Interviewer: How does a nanobody grip a hydrophobic patch bordered by both acidic and basic side chains? That is the problem at this site on fluoroacetyl-CoA thioesterase.

The target is: MTVTEKDTAAAWGSGLLPVYATPAMILFMEMTASKSVEPLLEEGCTTVGVAVDIKHLAATPVGMNVHCESELIKIDGKRLVFKVAVYDEAELAGEGTHERVIIRKDKFMDRVKAKAAAPR

The starting nanobody is: QVQLVESGGGLVQAGGSLRLSCAASGFDDSFEGAAWFRRAPGKEREFVAYIYAYIRLTEYTDSVKGRFTISRDHAKNTVSLQMNSLRPEDTAVYYCAKEDDDGGIRKTYWGQGTRVTVSA

Structure prediction before any mutation:
């Protein structure tokens, strides 16, 4: 994946510099972890992100390629813990842990719809 | 009241097959993974196989890989162990174990066991 101007801190509004934004890197980590387990889930299930604990260790310029590695390191009932790391062409750009929870799509969305329908 | 009841044990000749079953009752919807353990005469209980709750992953002890298959039937609320190519060394009492999340504390529950005897 190549870092574009759309992926920068300046573009995301998280800073002024045209470098790979921390929230864009986190999105890449979350997408990588989510995709890694989706084929393994029982029918009707997916995962939702519930925790992110990472460090952004190095800046990555626009135009440089990045890749993400995700490793499922713990399964605790419905809770999944991933080790995630993003590398640019020179070095480790960031790493840490990400947690996702397996949910039933229909039941999860029913709760969300009920919340949206509640008086405000 | 949590209850695990194993069945399917018996006497079989080497090279034969048996299918063990574990019927579970009294567990809630947060039901965790399930396992089979075994205890051979004069030995400590050892891990045989494990199946995760909502993700299609299984784990086996090395000595049974390729011969034993753990599976789950959600409709019957049962966990099964298909044992093929049985060897005298597989002679043991086989125990079903299930995990449950009781008030945020994970507990392991054990059945009474079913005896498997493999004759030469």
């Amino acid at each position: 994946m190549t870092v574009t101007e759309k992926d920068t801190a300046a573009a995301w509004g998280s800073g002024l510099l045209p470098v790979y934004a921390t929230p864009a890197m986190i999105l890449f980590m979350e997408m990588t972890a989510s995709k890694s387990v989706e084929p393994l889930l029982e029918e009707g299930c997916t995962t939702v992100g519930v925790a992110v604990d990472i460090k952004h260790l190095a800046a990555t310029p626009v135009g440089m390629n990045v890749h993400c590695e995700s490793e499922l390191i713990k399964i605790d009932g419905k809770r999944l813990v991933f080790k995630v790391a993003v590398y640019d062409e020179a070095e480790l750009a960031g790493e840490g842990t990400h947690e996702r929870v397996i949910i039933r799509k229909d039941k999860f969305m029913d709760r969300v719809k009920a919340k949206a329908a509640a008086p405000r | 009241q949590v209850q695990l009841v194993e069945s399917g044990g018996g006497l079989v000749q080497a090279g034969g097959s048996l299918r063990l079953s574990c019927a579970a009752s009294g567990f809630d919807d947060s039901f965790e993974g399930a396992a089979w353990f075994r205890r051979a005469p004069g030995k400590e209980r050892e891990f045989v196989a494990y199946i995760y709750a909502y993700i299609r992953l299984t784990e086996y002890t090395d000595s049974v890989k390729g011969r034993f298959t753990i599976s789950r039937d959600h409709a019957k609320n049962t966990v099964s162990l298909q044992m093929n190519s049985l060897r005298p060394e597989d002679t043991a009492v086989y125990y079903c174990a299930k995990e449950d999340d009781d008030g945020g504390i994970r507990k392991t529950y054990w059945g009474q066991g079913t005896r498997v005897t493999v004759s030469a």

Designer: Its CDR2 loop covers the patch, hydrogen-bonding to the target backbone from Pro39 to Glu42. All structures and binding effects here are computed, with none tested experimentally. Numbering is sequential along each chain, not an antibody scheme. Changes are always in the binder, and the residues they touch are the target's.

Interviewer: Glu32 has no steady contact, while Tyr54 lies against Lys78 and Ile102 and bonds backbone to backbone with Glu42. Your verdict on p.Glu32Ala + p.Tyr54Phe: tighter, looser or the same?

Designer: Tighter, as predicted, so both carry forward. Phe54 keeps those contacts, Ala32 grazes Gly77, and binder Asp29 reaches target Lys78 and Lys107. Removing an acid near target Asp76 may help, but neither change is isolated.

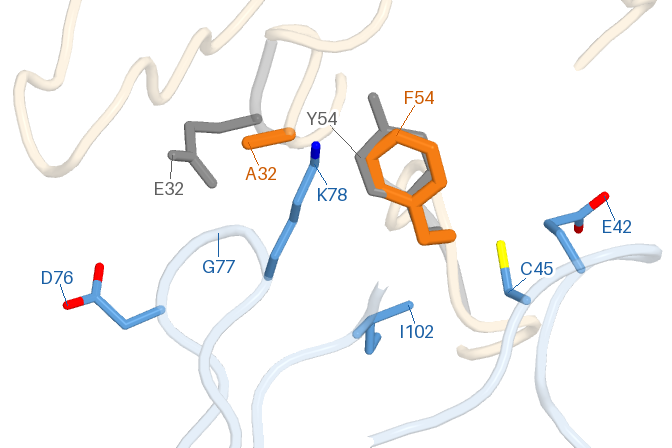
p.Glu32Ala + p.Tyr54Phe near target Gly77, Lys78 and Ile102, with old side chains gray, new ones orange and target residues blue. Here and below, any dashes link polar atoms that lie close in one sampled model; only those that persist from model to model count as bonds in the text.

Interviewer: Tyr52 rests on Ile75; Leu57 brushes Leu40, Leu72 and Ile75. What affinity change is expected for p.Tyr52Ile + p.Leu57Met?

Designer: A large decrease from the best design so far. No reliable pose emerges, so lost aromatic packing is only a guess.

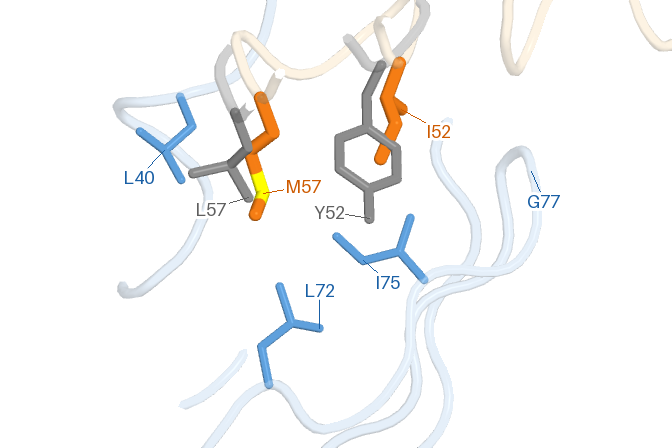
p.Tyr52Ile + p.Leu57Met beside target Leu40, Leu72 and Ile75.

Interviewer: Ala32 grazes Gly77, and Ile55 meets Leu40 and Leu41. Is p.Ala32Lys + p.Ile55Phe a weaker or stronger partner?

Designer: Much weaker, the prediction says, with no dependable placement. Lysine might repel target Lys78, or phenylalanine might crowd the patch.

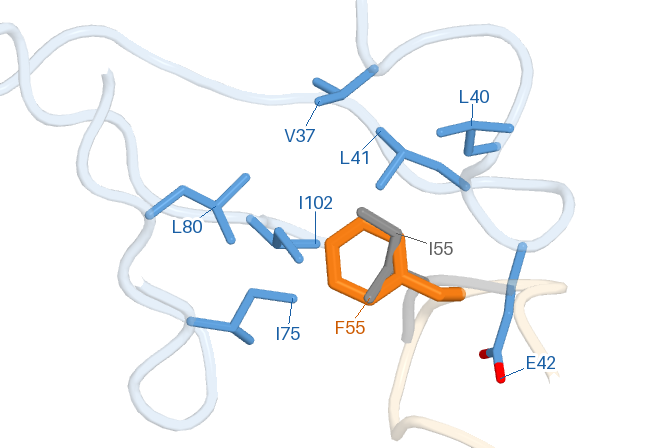
p.Ile55Phe among target Val37, Leu40 and Leu41.

Interviewer: Ile55 has those leucine contacts, and Asp101 sits near the like-charged Asp76. Your verdict on p.Ile55Trp + p.Asp101Ser?

Designer: Looser, by prediction. Trp55 adds Ile75, Leu80 and Ile102, but binder Tyr52 leaves Ile75. The big ring may displace its neighbor, outweighing any relief of repulsion.

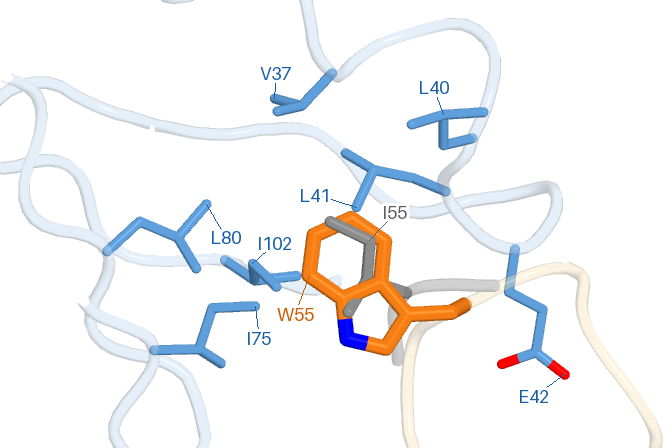
p.Ile55Trp with target Leu40, Ile75, Leu80 and Ile102.

Interviewer: With Tyr52 on Ile75 and Ile55 on Leu40 and Leu41, what should p.Tyr52Thr + p.Ile55Arg do to affinity?

Designer: A steep drop is expected. The pose is uncertain, though burying a charge among leucines would plausibly be costly.

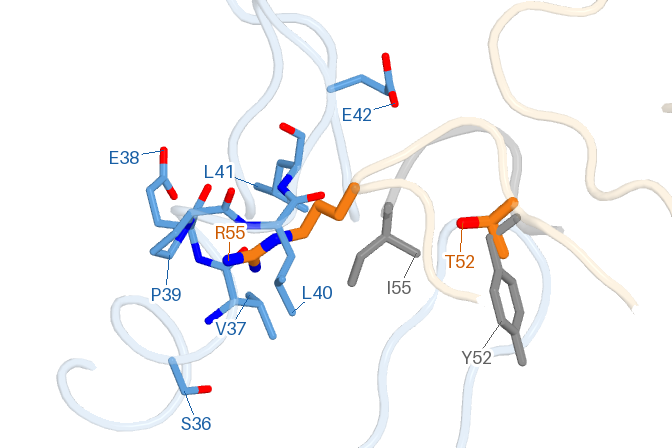
p.Tyr52Thr + p.Ile55Arg overlaid on the earlier pose, near target Val37, Leu40 and Leu41.

Interviewer: Phe54 touches Lys78 and Ile102, while Leu57 only skims the patch. Is p.Phe54Ser + p.Leu57Ile weaker or stronger?

Designer: Apparently neither, as modeled, so it is not adopted. Ser54 keeps the Glu42 backbone bond but loses Lys78, and Ile57 settles on Ile75. A loss and a gain may cancel.

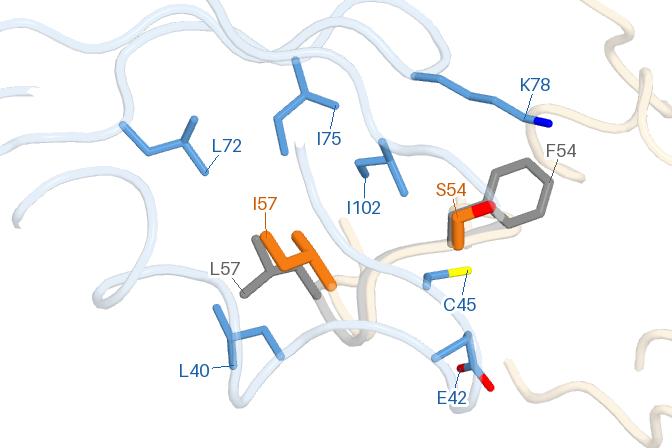
p.Phe54Ser + p.Leu57Ile near target Glu42, Ile75 and Ile102.

Interviewer: Leu57 still skims the patch, and binder Asp102 has no stable contact. Your verdict on p.Leu57Ile + p.Asp102Tyr?

Designer: Predicted tighter, making this the best design so far. Ile57 presses against Leu40 and Ile75, while Tyr102 finds no steady partner. Isoleucine's branching probably fits better, though removing an acid could also contribute.

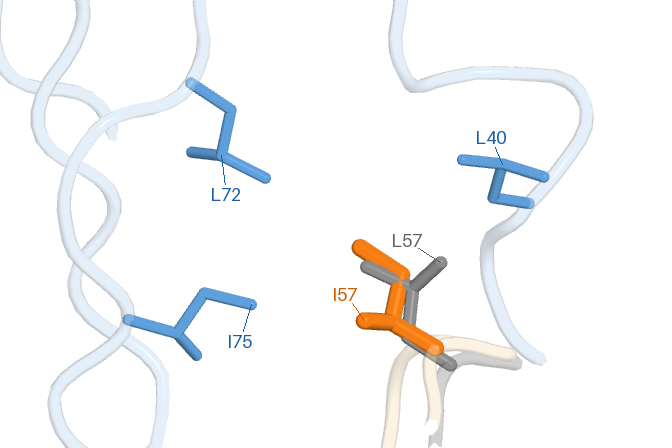
p.Leu57Ile beside target Leu40, Leu72 and Ile75.

Interviewer: Arg56 hydrogen-bonds to the backbone of Pro39, Leu40 and Leu41, and Arg106 forms a salt bridge with Asp76. What is expected of affinity with p.Arg56Phe + p.Arg106Tyr?

Designer: A decrease in the prediction. Phe56 adds packing but keeps only the bond between its own backbone and Leu40, while Tyr106 hydrogen-bonds to Asp76. The rings seem poor substitutes for arginine's polar contacts.

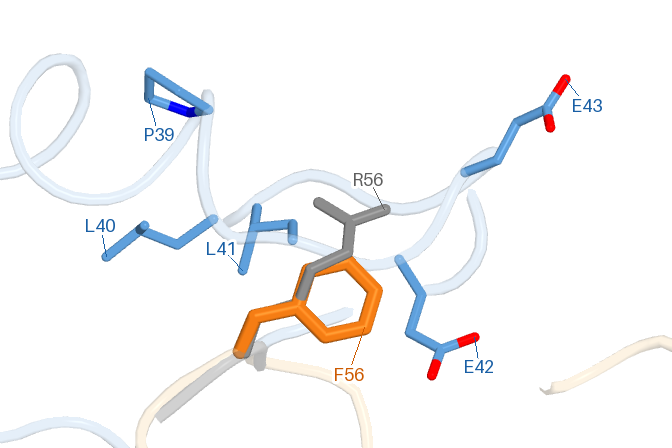
p.Arg56Phe along target Pro39 to Glu43.

Interviewer: Given Tyr52 on Ile75 and Arg106 paired with Asp76, is p.Tyr52Arg + p.Arg106Gln weaker or stronger?

Designer: Far weaker, as computed, without a trustworthy pose. Putting charge beside a hydrophobic residue and removing a salt bridge could both hurt.

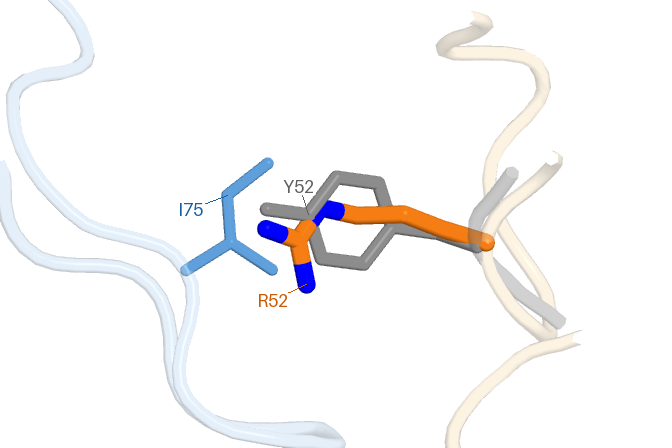
p.Tyr52Arg next to target Ile75.

Interviewer: Return to Arg56 on the target backbone and Arg106 on Asp76. Your verdict on p.Arg56Tyr + p.Arg106Tyr?

Designer: Modeled as looser. Tyr56 retains just the Leu40 backbone bond, and Tyr106 hardly reaches Asp76 and Gly77. A hydroxyl apparently cannot replace arginine's charge and multiple hydrogen-bond donors.

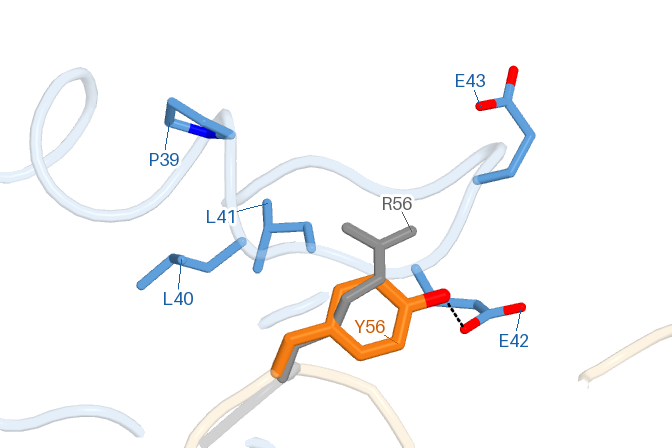
p.Arg56Tyr along target Pro39 to Glu43.

Interviewer: Tyr52 covers Ile75, and Phe54 covers Lys78 and Ile102. How should affinity move with p.Tyr52Arg + p.Phe54Ile?

Designer: Sharply down, by prediction, with no convincing placement. Position 54 has accommodated serine, so I suspect Arg52, although it is never tested alone.

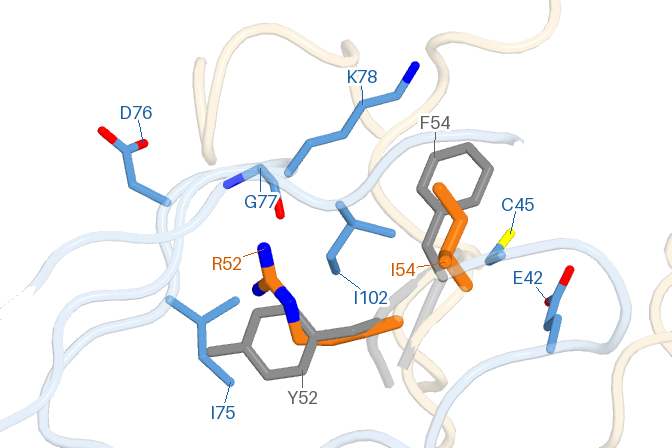
p.Tyr52Arg + p.Phe54Ile near target Ile75, Lys78 and Ile102.

Interviewer: Ile57 contacts Leu40 and Ile75, and Arg106 pairs with Asp76. Is p.Ile57Gln + p.Arg106Lys weaker or stronger?

Designer: Much weaker is the estimate, and the pose is unresolved. A polar amide may suit the patch poorly, or lysine may lack arginine's reach.

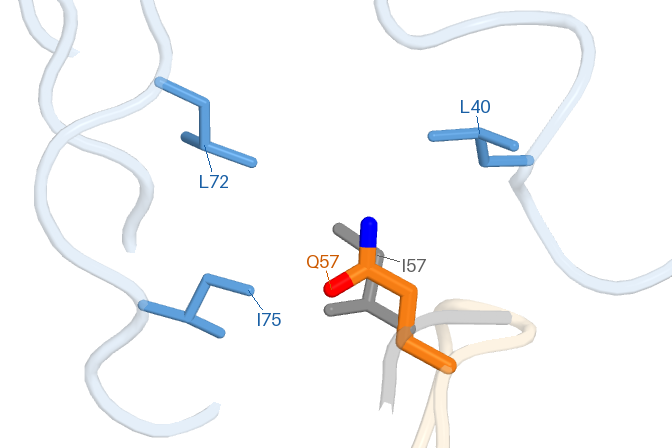
p.Ile57Gln beside target Leu40, Leu72 and Ile75.

Interviewer: Ile55 now meets Val37, Leu40 and Leu41, beside Arg56's bonds to the target backbone. Your verdict on p.Ile55Leu + p.Arg56Ile?

Designer: Predicted far looser, with no reliable structure to inspect. Isoleucine's side chain cannot donate hydrogen bonds at 56, and the altered shape at 55 may matter too.

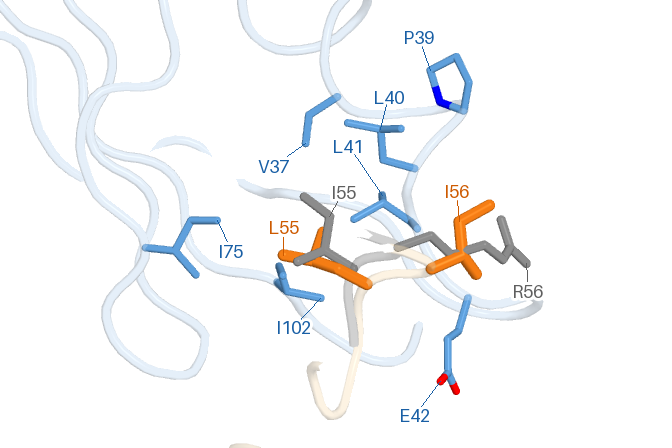
p.Ile55Leu + p.Arg56Ile near target Val37, Pro39, Leu40 and Leu41.

Interviewer: Again Tyr52 is on Ile75, and Phe54 on Lys78 and Ile102. What affinity change is expected for p.Tyr52Val + p.Phe54Met?

Designer: A computed decrease. Val52 keeps Ile75 and Met54 adds packing against Glu42 and Cys45, but binder Ile57 loses Leu40. Perhaps the loop shifts; the contacts do not clearly explain it.

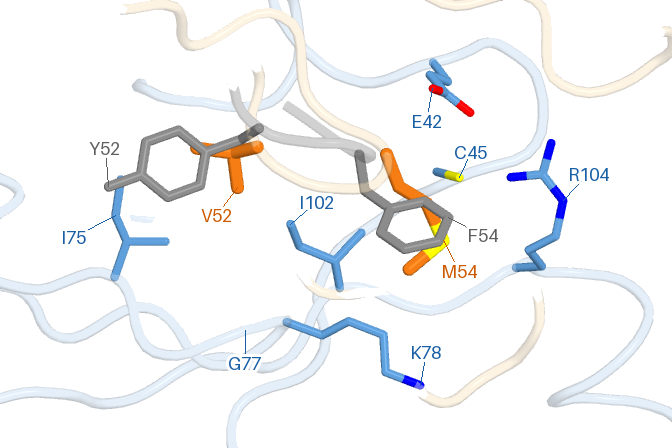
p.Tyr52Val + p.Phe54Met with target Glu42, Cys45 and Ile75.

Interviewer: With Ile55 in the hydrophobic patch and Arg56 on the adjoining target backbone, is p.Ile55Tyr + p.Arg56Phe weaker or stronger?

Designer: Far weaker, according to the model, which cannot place it with confidence. Crowding and lost hydrogen bonds are both plausible causes.

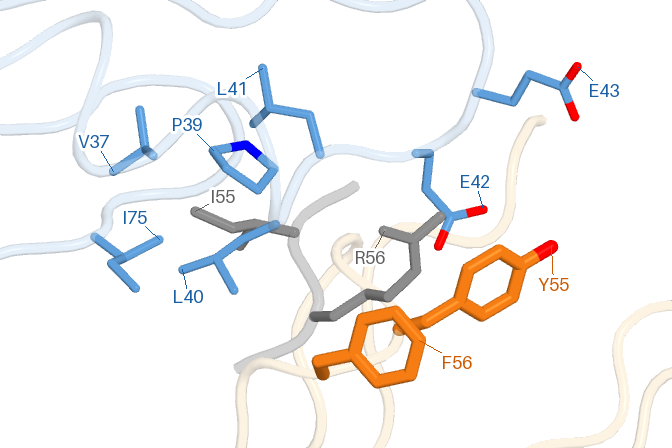
p.Ile55Tyr + p.Arg56Phe overlaid on the earlier pose, near target Pro39, Leu40 and Leu41.

Interviewer: Neither Ala32 nor Ala34 now touches the target steadily. Your verdict on p.Ala32Leu + p.Ala34Ile?

Designer: Much tighter, by prediction, and both are kept. Leu32 lies against Gly77 and Lys78, binder Asp29 regains a backbone hydrogen bond with Lys78, and binder Arg56 gains a salt bridge to Glu42. Leucine probably extends the packed surface. Ile34 has no steady contact but might support the loops, so credit cannot be divided.

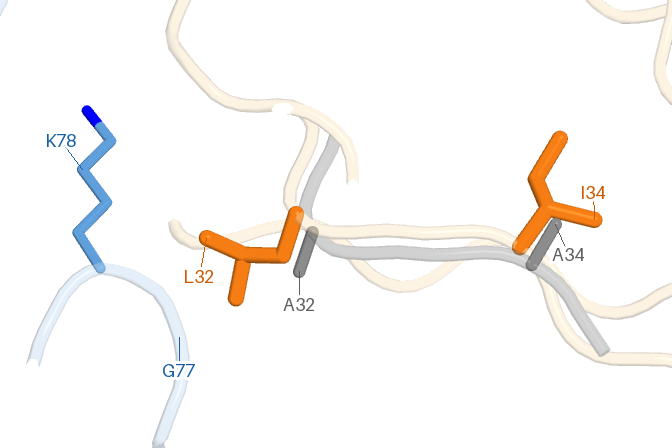
p.Ala32Leu + p.Ala34Ile with target Gly77 and Lys78.

Interviewer: Phe54 still meets Lys78 and Ile102, while the binder's own Lys107 has no lasting contact. Is p.Phe54Leu + p.Lys107Thr weaker or stronger?

Designer: Neither, as far as predicted, and the best design so far stands. Leu54 reproduces phenylalanine's contacts, suggesting that a ring is optional there.

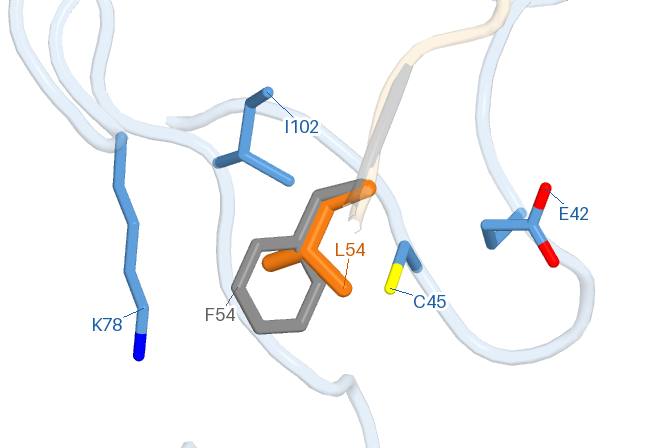
p.Phe54Leu among target Glu42, Lys78 and Ile102.

Interviewer: Phe54 has those same partners, and Ile55 now touches Val37, Leu40, Leu41, Leu80 and Ile102. What should p.Phe54Trp + p.Ile55Met do to affinity?

Designer: A large decrease is expected. Trp54 adds Cys45 and Arg104, Met55 trades Val37 and Leu80 for Ile75, and binder Asp29 loses target Lys78 and Lys107. The extra bulk may push CDR1 out of position.

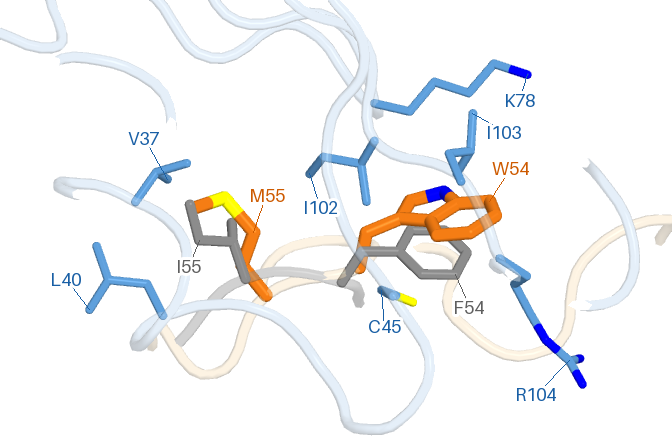
p.Phe54Trp + p.Ile55Met near target Val37, Cys45, Leu80 and Arg104.

Interviewer: Ile55 fills that patch, and Arg56 holds the target backbone and Glu42. Your verdict on p.Ile55Trp + p.Arg56Lys?

Designer: Far looser, as modeled. Trp55 keeps isoleucine's partners, but Lys56 loses the Leu41 hydrogen bond and pairs with Glu43 instead of Glu42. Binder Asp29 and Leu32 also shed contacts, so the disturbance seems to spread.

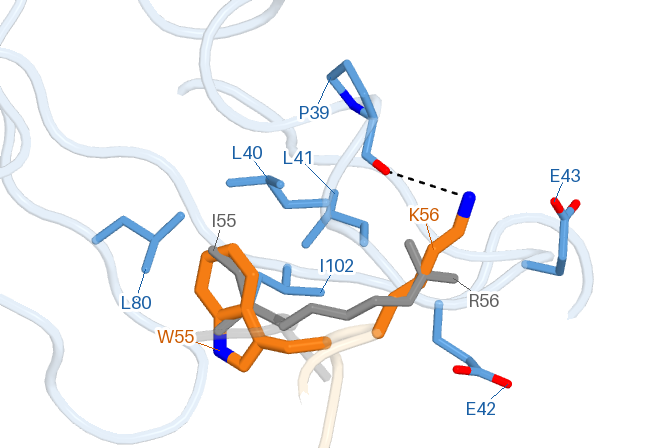
p.Ile55Trp + p.Arg56Lys near target Leu41, Glu42 and Glu43.

Interviewer: Which design comes out best overall?

Designer: The one carrying p.Glu32Leu + p.Ala34Ile + p.Tyr54Phe + p.Leu57Ile + p.Asp102Tyr. It is predicted to bind far better than the start, with moderate confidence in its interface.

Its sequence is: QVQLVESGGGLVQAGGSLRLSCAASGFDDSFLGIAWFRRAPGKEREFVAYIYAFIRITEYTDSVKGRFTISRDHAKNTVSLQMNSLRPEDTAVYYCAKEDDYGGIRKTYWGQGTRVTVSA

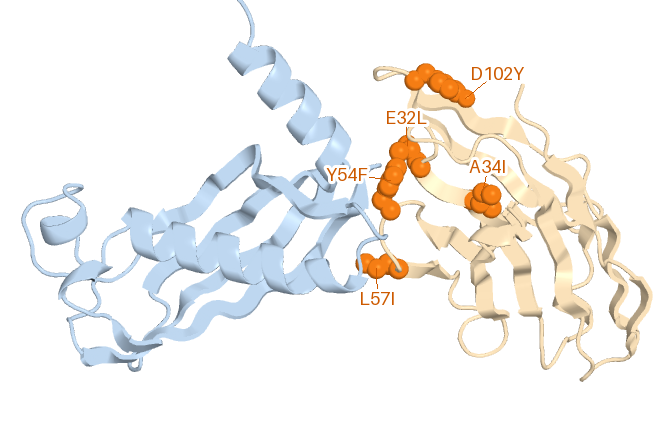
The final complex, target pale blue and binder pale orange, with changed side chains as orange spheres.

Interviewer: What does this target want from a binder?

Designer: The predictions favor a compact hydrophobic center with polar anchors around it. Binder Ile55 and Ile57 cover the patch around target Leu40, with binder Tyr52 on Ile75. Position 54 is more permissive, probably because its bond to Glu42 uses the backbone; phenylalanine or leucine serves.

At the rim, they favor binder Arg56 for the target backbone and Glu42, Arg106 for Asp76, and Asp29 for target Arg104 and Lys107. Binder Leu32, introduced together with Ile34, extends packing to Gly77 and Lys78.

They disfavor aromatic or charged residues at 55, glutamine at 57, and replacing Tyr52 or either anchoring arginine, though all these warnings come from paired changes. Above all, avoid bulk that gains contacts for one side chain while costing its neighbors theirs.